The target is a eukaryotic NOT2/NOT3/NOT5 C-terminal domain-containing protein.

Target sequence: MENAYPTPSYYPEEPQKTYENPEIFKKYDVDTLFFIFYYQQGTYQQYLAARELKRQSWRFHKKYYTWFQRLEEPKQITEEYEQGTYIYFDYEGLWCKRKKTEFKFEYCYLEDADLD

Starting binder sequence: SDEELEEFRERLRRIFSRLGPPPPEAERLVRLIVKLYEKIVRLAEKAKDAEDDEFEREEIEVLFEAFAQIFERAGLSREDIDRLIRAFFAAYDQ

Structure prediction before any mutation:
Amino acid sequence: MENAYPTPSYYPEEPQKTYENPEIFKKYDVDTLFFIFYYQQGTYQQYLAARELKRQSWRFHKKYYTWFQRLEEPKQITEEYEQGTYIYFDYEGLWCKRKKTEFKFEYCYLEDADLD
Amino acid sequence: SDEELEEFRERLRRIFSRLGPPPPEAERLVRLIVKLYEKIVRLAEKAKDAEDDEFEREEIEVLFEAFAQIFERAGLSREDIDRLIRAFFAAYDQ
């Protein structure tokens, strides 16, 4: 019996050779988080990427289907929206962060589900 | 570096033209893959300088999975994707 074999495990336990450790997501560059969010849809990794983006103060806008982050404190805040200068991620065009001034972020479009 | 990037971009354009995606979608995919390439190269350079490069290698693997997903949406087989990834590494090592 011999000899140790280098690969004793059977087949199914590693189909997602993945970064399932939530703590490593805190170390990823935000660009990597966006790649995971948009190109690994329906996976646990997408969920972890979204959670980390929210932890870094990104908020998902359901109408534009992308992430926004306050660049500065909003100039106006009401019960229905906030307005100011934001950074958003341009996933459909240049795949980069872009600035949007005087933007009204309406809370009806805010995705705020707890992802814990 | 800039010359290698442009050569890589042209190689990608030829590949996508053979696969038949619409031109605007093909250009978007080329742009996306070029950005992914640039990120991987930057991480690989960082890993050369690091005492412990395990994180950089993990992030590179994540980016290669995104790479594969982009090509799968364009209609490439896994074998073609693996071939492109190996060519990608060859361009990086030059």

All structures and binding outcomes described here come from computational prediction, and none has been measured.

Trial 1 makes four edits to the binder: arginine 31 to glutamate, lysine 35 to proline and lysine 39 to glutamine in helix 2, and glutamine 69 to asparagine in helix 3. The variant ranks worse than the parent sequence, here the starting design. Neither has a reliably placed binding mode, so contacts cannot explain the difference. Proline, which lacks a backbone amide hydrogen, may disrupt helix 2.

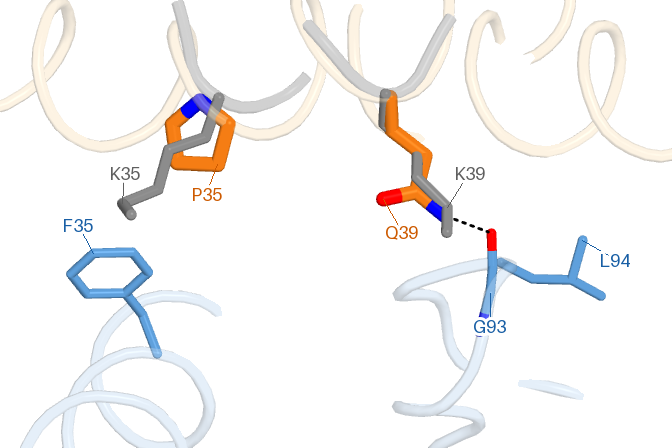
Lysine 39 to glutamine and lysine 35 to proline near the target's Phe35, Gly93 and Leu94, with old side chains in gray, new ones in orange and target residues in blue. These views use one predicted model apiece and draw its polar contacts as dashes; the discussion ignores those that don't recur across predictions.

Trial 2 changes arginine 31 to glycine and lysine 35 to tyrosine, and ranks worse. The binder's position on the target is again uncertain. Glycine's flexibility may cost helix 2 some stability, and both edits remove positive charge, but these effects cannot be separated.

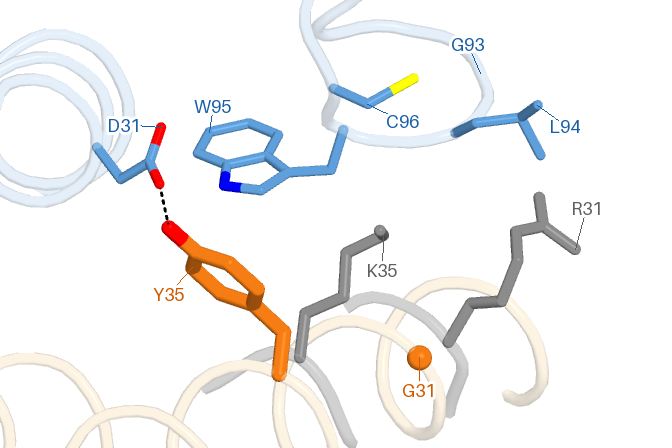
Lysine 35 to tyrosine and arginine 31 to glycine, with the target's Asp31, Gly93, Leu94 and Trp95.

In trial 3, phenylalanine 55 to glutamate and alanine 66 to glutamine are together predicted to destabilize the complex. Both put polar groups in place of nonpolar ones on helix 3. Without a dependable model of either complex, the cause stays open.

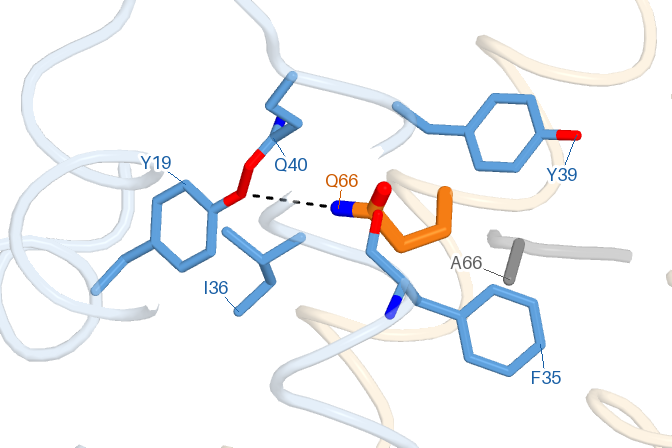
Alanine 66 to glutamine, with the target's Phe35, Ile36, Tyr39 and Gln40.

Trial 4 pairs phenylalanine 55 to glutamine with glutamine 69 to leucine, and ranks about level with the parent sequence. Helix 3 loses one hydrophobic side chain and gains another, and the binder still finds no definite placement. The starting design remains the parent sequence.

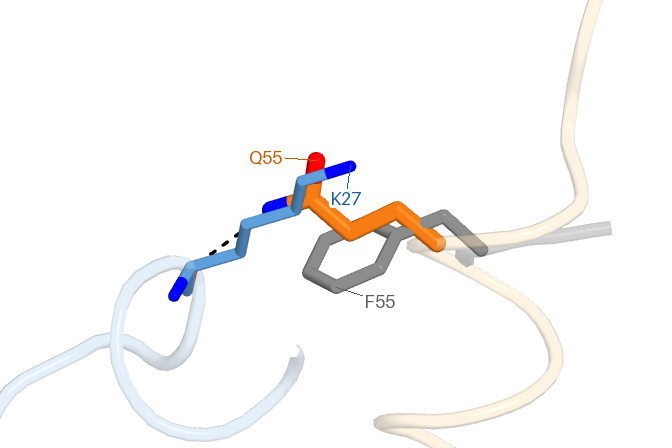
Phenylalanine 55 to glutamine, with the target's Lys27.

Trial 5 changes leucine 32 to valine and phenylalanine 55 to histidine. It ranks far better, and both edits are carried forward. A well-defined complex now appears. Val32, in helix 2, rests against the target's Tyr39 and Trp95, where a compact hydrophobic group plausibly suits the two aromatic rings. His55, in helix 3, lies against the target's Lys27 and hydrogen bonds to its backbone, which a phenylalanine side chain cannot do. Either edit, or both, could be responsible.

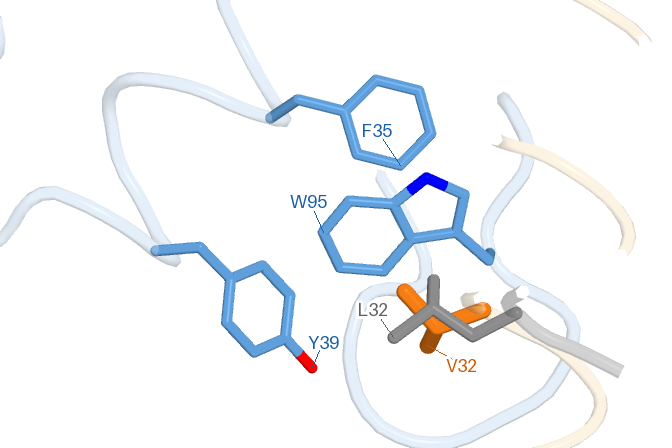
Leucine 32 to valine, with the target's Phe35, Tyr39 and Trp95.

Trial 6 makes two edits in helix 3, glutamate 59 to arginine and leucine 63 to glutamate. These are predicted to destabilize the complex greatly, and the defined binding mode disappears. In the parent sequence, Glu59 contacts the target's Tyr28 and Thr32 and hydrogen bonds to Thr32 and the Asp29 backbone, despite the nearby negative charge of Asp29. Leu63 sits against the target's Thr32 and Phe35. Arginine might seem a better neighbor for aspartate, but it cannot accept hydrogen bonds as glutamate does, and Glu63 probably brings charge into a nonpolar contact.

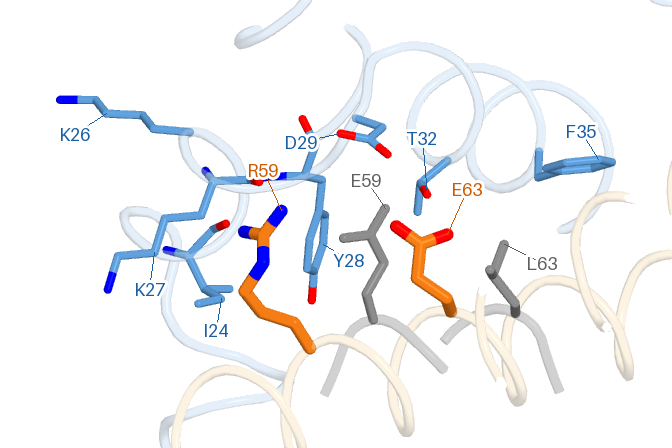
Leucine 63 to glutamate and glutamate 59 to arginine, with the target's Tyr28, Asp29, Thr32 and Phe35.

Trial 7, with glutamate 59 to leucine and leucine 63 to tryptophan, ranks far worse. The binder again loses its clear placement. The leucine side chain cannot supply the hydrogen bonds of Glu59, and tryptophan may be too large for the space beside the target's Thr32 and Phe35.

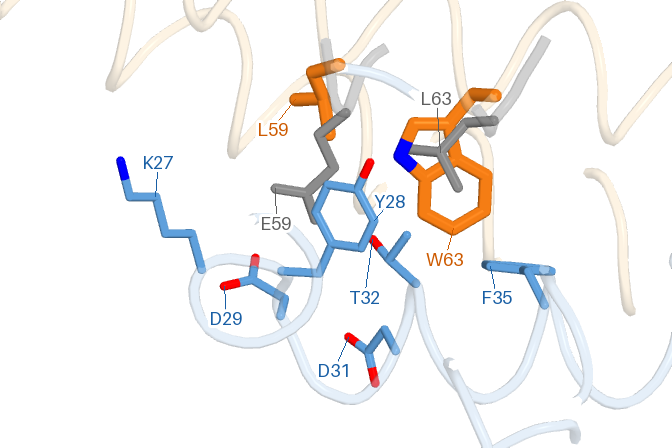
Glutamate 59 to leucine and leucine 63 to tryptophan, with the target's Tyr28, Asp29, Thr32 and Phe35.

Trial 8 combines leucine 36 to isoleucine with glutamate 59 to arginine. The result ranks far worse, with no trustworthy interface left. Leu36, in helix 2, contacts the target's Phe35 in the parent sequence, and isoleucine's different branching may disturb that fit. Loss of Glu59 is common to trials 6 to 8, which suggests that its hydrogen bonds matter, although it is never edited alone.

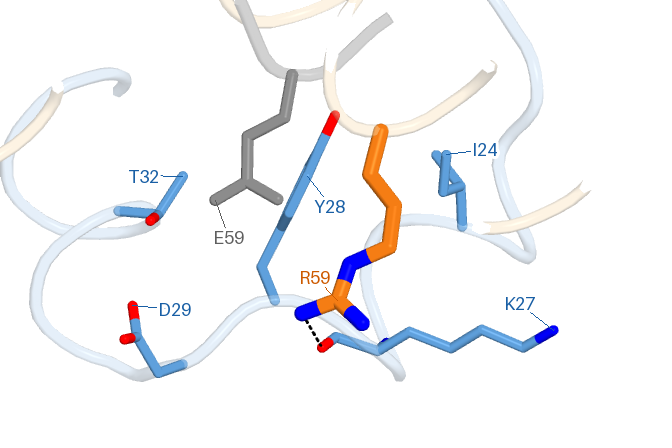
Glutamate 59 to arginine, with the target's Tyr28, Asp29 and Thr32.

In trial 9, lysine 35 to tryptophan and lysine 39 to histidine are predicted to destabilize the complex severely. The parent sequence lays Lys35 against the target's Trp95 and forms a salt bridge from Lys39 to the target's Asp29, whereas the variant has no settled binding mode. Histidine is shorter and mostly uncharged, so it is unlikely to keep the salt bridge, and a rigid tryptophan may not fit where a flexible lysine does.

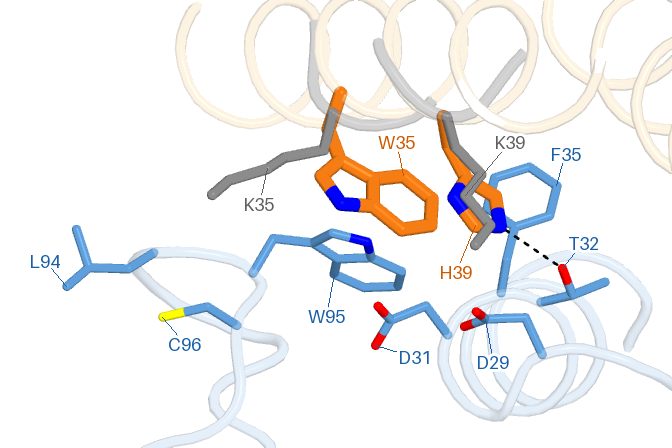
Lysine 35 to tryptophan and lysine 39 to histidine, with the target's Asp29, Asp31 and Trp95.

Trial 10 changes leucine 29 to glycine, arginine 31 to phenylalanine, leucine 36 to isoleucine and glutamate 65 to leucine. It ranks far worse, and its interface cannot be placed with confidence. In the parent sequence, Arg31 hydrogen bonds to the backbone of the target's Gly93, and Leu36 meets the target's Phe35. Leu29 only grazes the target's Tyr39, as Glu65 does its Tyr19 and Gln40. A glycine within helix 2 or the recurring Ile36 may contribute, but no single cause can be assigned.

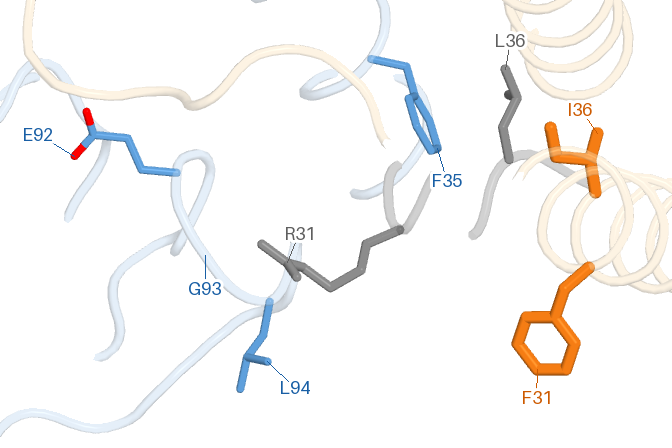
Arginine 31 to phenylalanine and leucine 36 to isoleucine, with the target's Phe35, Glu92, Gly93 and Leu94.

Trial 11 changes alanine 66 to isoleucine and alanine 74 to glutamine, both in helix 3. The pair is predicted to stabilize the complex greatly and enters the parent sequence. Ala66 only brushes the target's Phe35 and Gln40, while Ile66 nestles against Phe35, Ile36, Tyr39 and Gln40. Position 74 has no lasting contact before or after. Filling this largely hydrophobic patch is the likelier explanation, though the edits are not tested separately. The gain comes despite lost packing of the binder's Arg28, Val62 and Arg73 against the target's Glu92, Tyr28 and Tyr39, respectively.

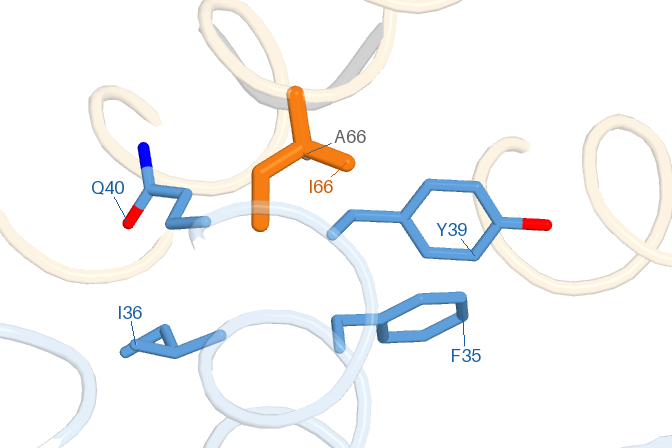
Alanine 66 to isoleucine, with the target's Phe35, Ile36, Tyr39 and Gln40.

Trial 12, arginine 28 to histidine with leucine 76 to alanine, ranks worse. Arg28, in helix 2, hydrogen bonds to the target's Tyr39, whereas His28 bonds to the backbone of the target's Tyr91 and Glu92 and leans on Glu92. Loop position 76 stays out of steady contact. The binder shifts, bringing its Arg31 against the target's Leu94 while its Asp82 and Ile85 leave the target's Tyr11. The new contacts apparently do not make up for those lost.

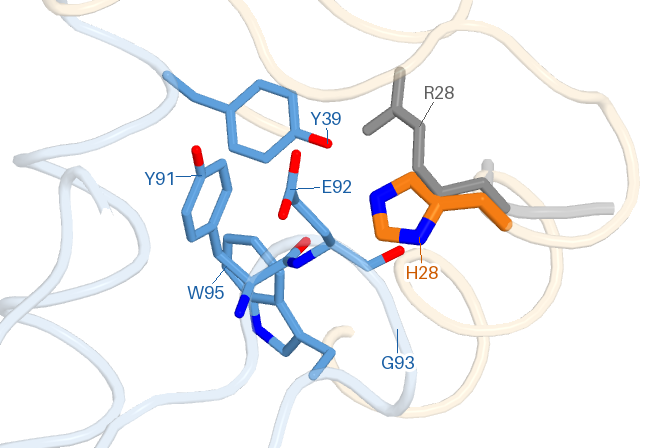
Arginine 28 to histidine, with the target's Tyr39, Tyr91 and Glu92.

Trial 13 changes glutamate 61 to aspartate and alanine 90 to arginine. Its rank is essentially unchanged, and the edits are not kept. Glu61, in helix 3, contacts the target's Pro12 and Gln16, with a backbone hydrogen bond to the latter, while the shorter Asp61 hardly reaches Gln16. Arg90, in helix 4, gives up alanine's contacts with the target's Tyr5 and Pro6. The binder moves, and its Ile40, Ala44 and Phe64 leave the target's Tyr10. These losses do not explain the level result.

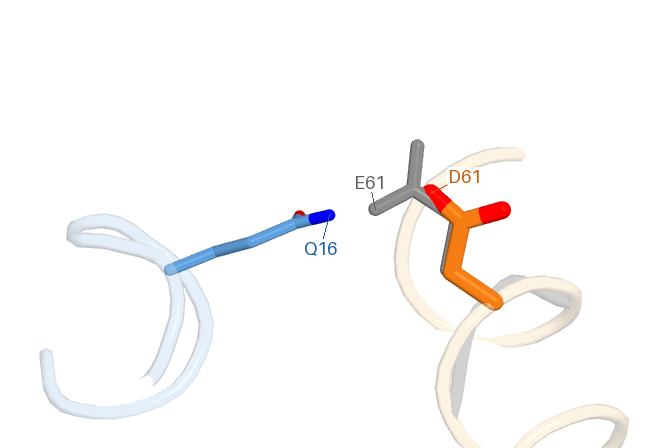
Glutamate 61 to aspartate, with the target's Gln16.

Trial 14 changes phenylalanine 8 to leucine, glutamate 58 to alanine, arginine 73 to lysine and arginine 86 to glutamine. It ranks better and becomes the parent sequence. Gln86, in helix 4, keeps arginine's hydrogen bond to the target's Thr7 and rests on Tyr5 instead of Tyr11. Where Glu58 presses on the target's Ile24, Ala58 lightly touches Thr18, Ile24 and Tyr28. Lys73 loses arginine's hydrogen bond to the target's Tyr39 backbone, and position 8, in helix 1, has no steady contact either way.

Elsewhere, the binder's Glu61 gains a hydrogen bond to the target's Gln16 backbone, while its Asp82 and Ala90 stop packing against the target's Tyr11 and Pro6. Removing a charge beside the nonpolar Ile24 may help, but the credit belongs to the four edits as a group.

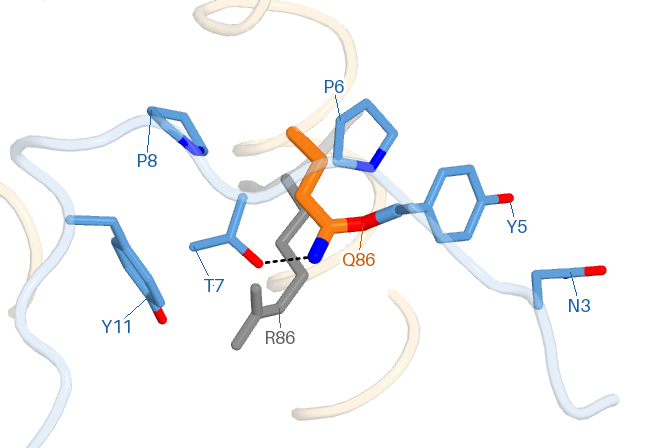
Arginine 86 to glutamine, with the target's Tyr5, Thr7 and Tyr11.

In trial 15, arginine 31 to isoleucine and phenylalanine 88 to alanine leave the predicted stability about the same. Position 31 trades its hydrogen bond to the target's Gly93 backbone for a hydrophobic contact with Leu94, so this site may accept either chemistry. Position 88, in helix 4, makes no lasting contact. As the binder shifts, its Ala44 and Ile60 leave the target's Tyr10 and its Glu61 loses the bond to Gln16. The parent sequence stays.

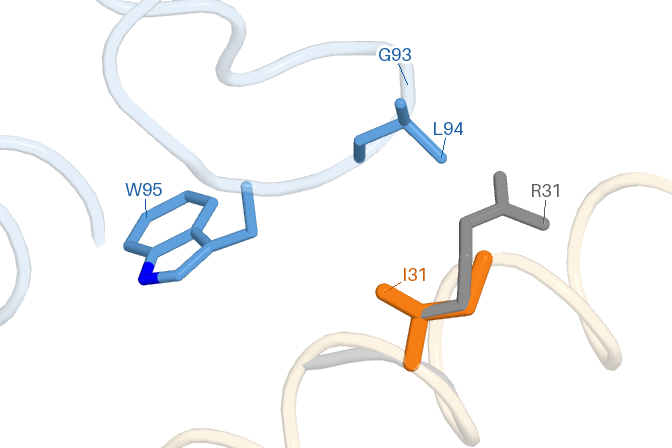
Arginine 31 to isoleucine, with the target's Gly93, Leu94 and Trp95.

Trial 16 changes valine 32 to isoleucine and phenylalanine 64 to tyrosine. It ranks about the same and is not adopted. Ile32 keeps valine's contacts with the target's Tyr39 and Trp95, but Tyr64, in helix 3, loses those of phenylalanine with Tyr10, Tyr11 and Pro12. The binder repositions and loses the same Ala44, Ile60 and Glu61 contacts as in trial 15. Its Arg28 now bonds to the target's Tyr91 backbone and its Arg31 meets Leu94, perhaps compensating.

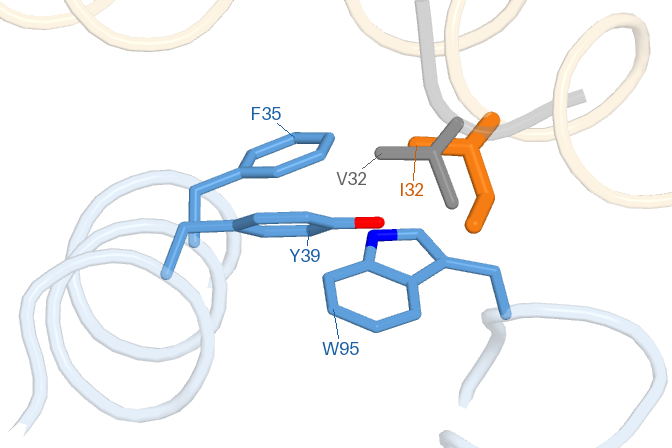
Valine 32 to isoleucine, with the target's Phe35, Tyr39 and Trp95.

Trial 17 brings together valine 32 to phenylalanine, leucine 36 to methionine, alanine 44 to lysine and phenylalanine 64 to tyrosine. A large destabilization of the complex is predicted. Phe32 touches the target's Phe35 as well as Tyr39 and Trp95, and Met36 stays on Phe35. Lys44 and Tyr64, however, lose their predecessors' contacts around the target's Tyr10. The binder shifts, and its Ile60, Glu61 and Asp82 lose their interactions with the target's Tyr10, Gln16 and Tyr11. Since trial 16 tolerates Tyr64, the other edits probably contribute, perhaps through crowding at position 32 or the long, charged side chain at 44.

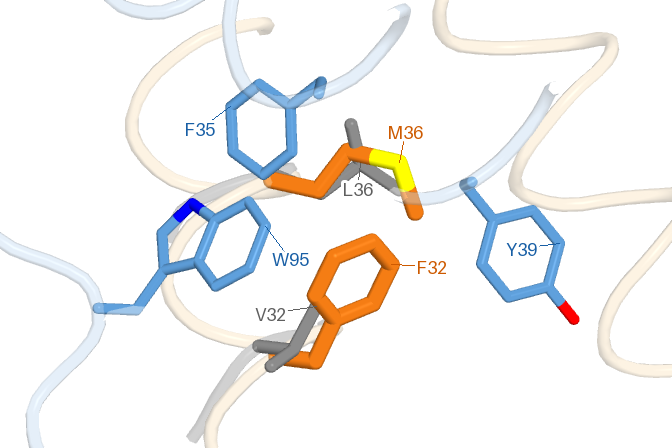
Valine 32 to phenylalanine and leucine 36 to methionine, with the target's Phe35, Tyr39 and Trp95.

Trial 18, arginine 11 to alanine in helix 1 with tyrosine 37 to phenylalanine in helix 2, ranks worse. Neither position contacts the target consistently, before or after. The Ala44, Ile60 and Glu61 contacts lapse again, but they also do so in variants that rank level, so they do not explain the decline. An effect on the binder's own fold is possible.

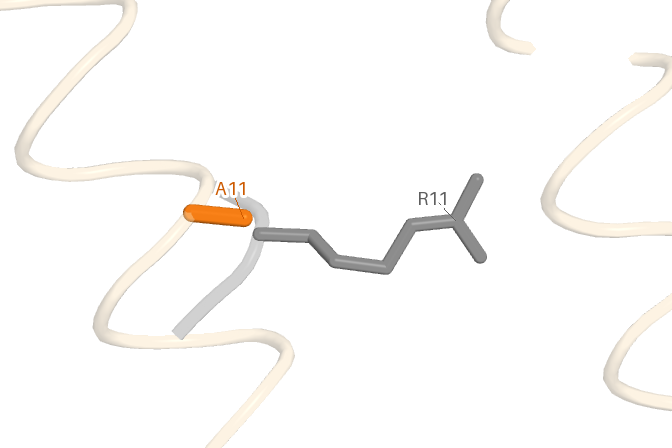
Arginine 11 to alanine, with no target residue close enough to be drawn.

Trial 19 changes arginine 11 to threonine and proline 24 to lysine, with no appreciable change in rank. Neither position 11 nor position 24, in helix 2, engages the target steadily, and the same three contacts lapse. Arg11 thus appears replaceable, at least in this pairing. The edits are not kept.

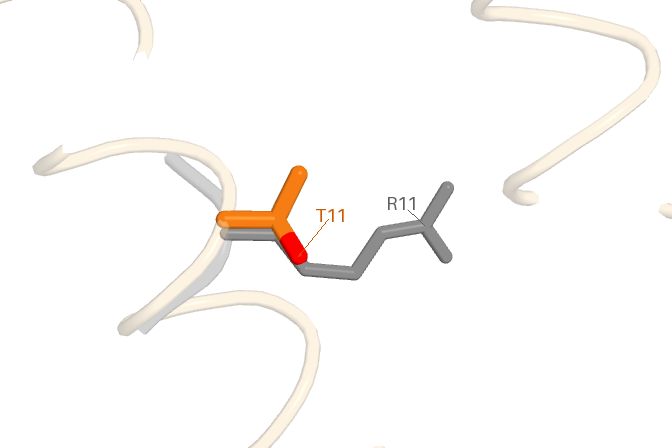
Arginine 11 to threonine, with no target residue close enough to be drawn.

The best design is that of trial 14, which ranks far better than the start and has a confidently predicted interface. It carries Val32 and His55 from trial 5, Ile66 and Gln74 from trial 11, and Leu8, Ala58, Lys73 and Gln86 from trial 14.

Final binder sequence: SDEELEELRERLRRIFSRLGPPPPEAERLVRVIVKLYEKIVRLAEKAKDAEDDEHERAEIEVLFEIFAQIFEKQGLSREDIDRLIQAFFAAYDQ

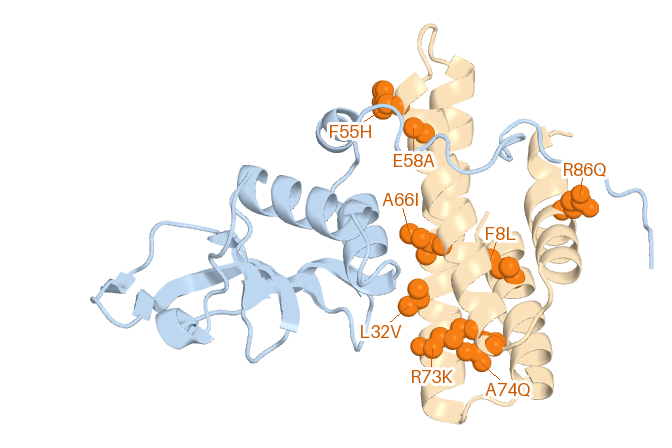
The whole final complex, with the target in pale blue, the binder in pale orange and side chains that differ from the start as orange spheres.

The predictions favor a binder that covers the target's Phe35, Ile36, Tyr39 and Trp95 with medium-sized aliphatic side chains. In this design they are valine or isoleucine at 32, Leu36, Val62, Leu63, Ile66 and Ile70. Polar binder residues border this patch. Glu59 hydrogen bonds to the target's Thr32 and Asp29 backbone, Lys39 forms a salt bridge with Asp29, His55 lies on Lys27, and Lys35 on Trp95. Position 31 appears to accept arginine or isoleucine.

The target's N-terminal loop offers a further surface. Its Tyr10 is met by the binder's Ile40, Ala44, Ile60, Phe64, Phe89 and Tyr92, while the binder's Asp82, Gln86 and Asp93 hydrogen bond to the target's Tyr11, Thr7 and Ser9. Several of the Tyr10 contacts can lapse with little predicted cost.

The predictions disfavor variants that replace Glu59, remove the lysines at 35 and 39, put a large aromatic at 32 or 63, place a charge at 44 or 63, or introduce glycine or proline in the middle of helix 2. Each of these is tried only alongside other edits, so the individual cautions remain inferences.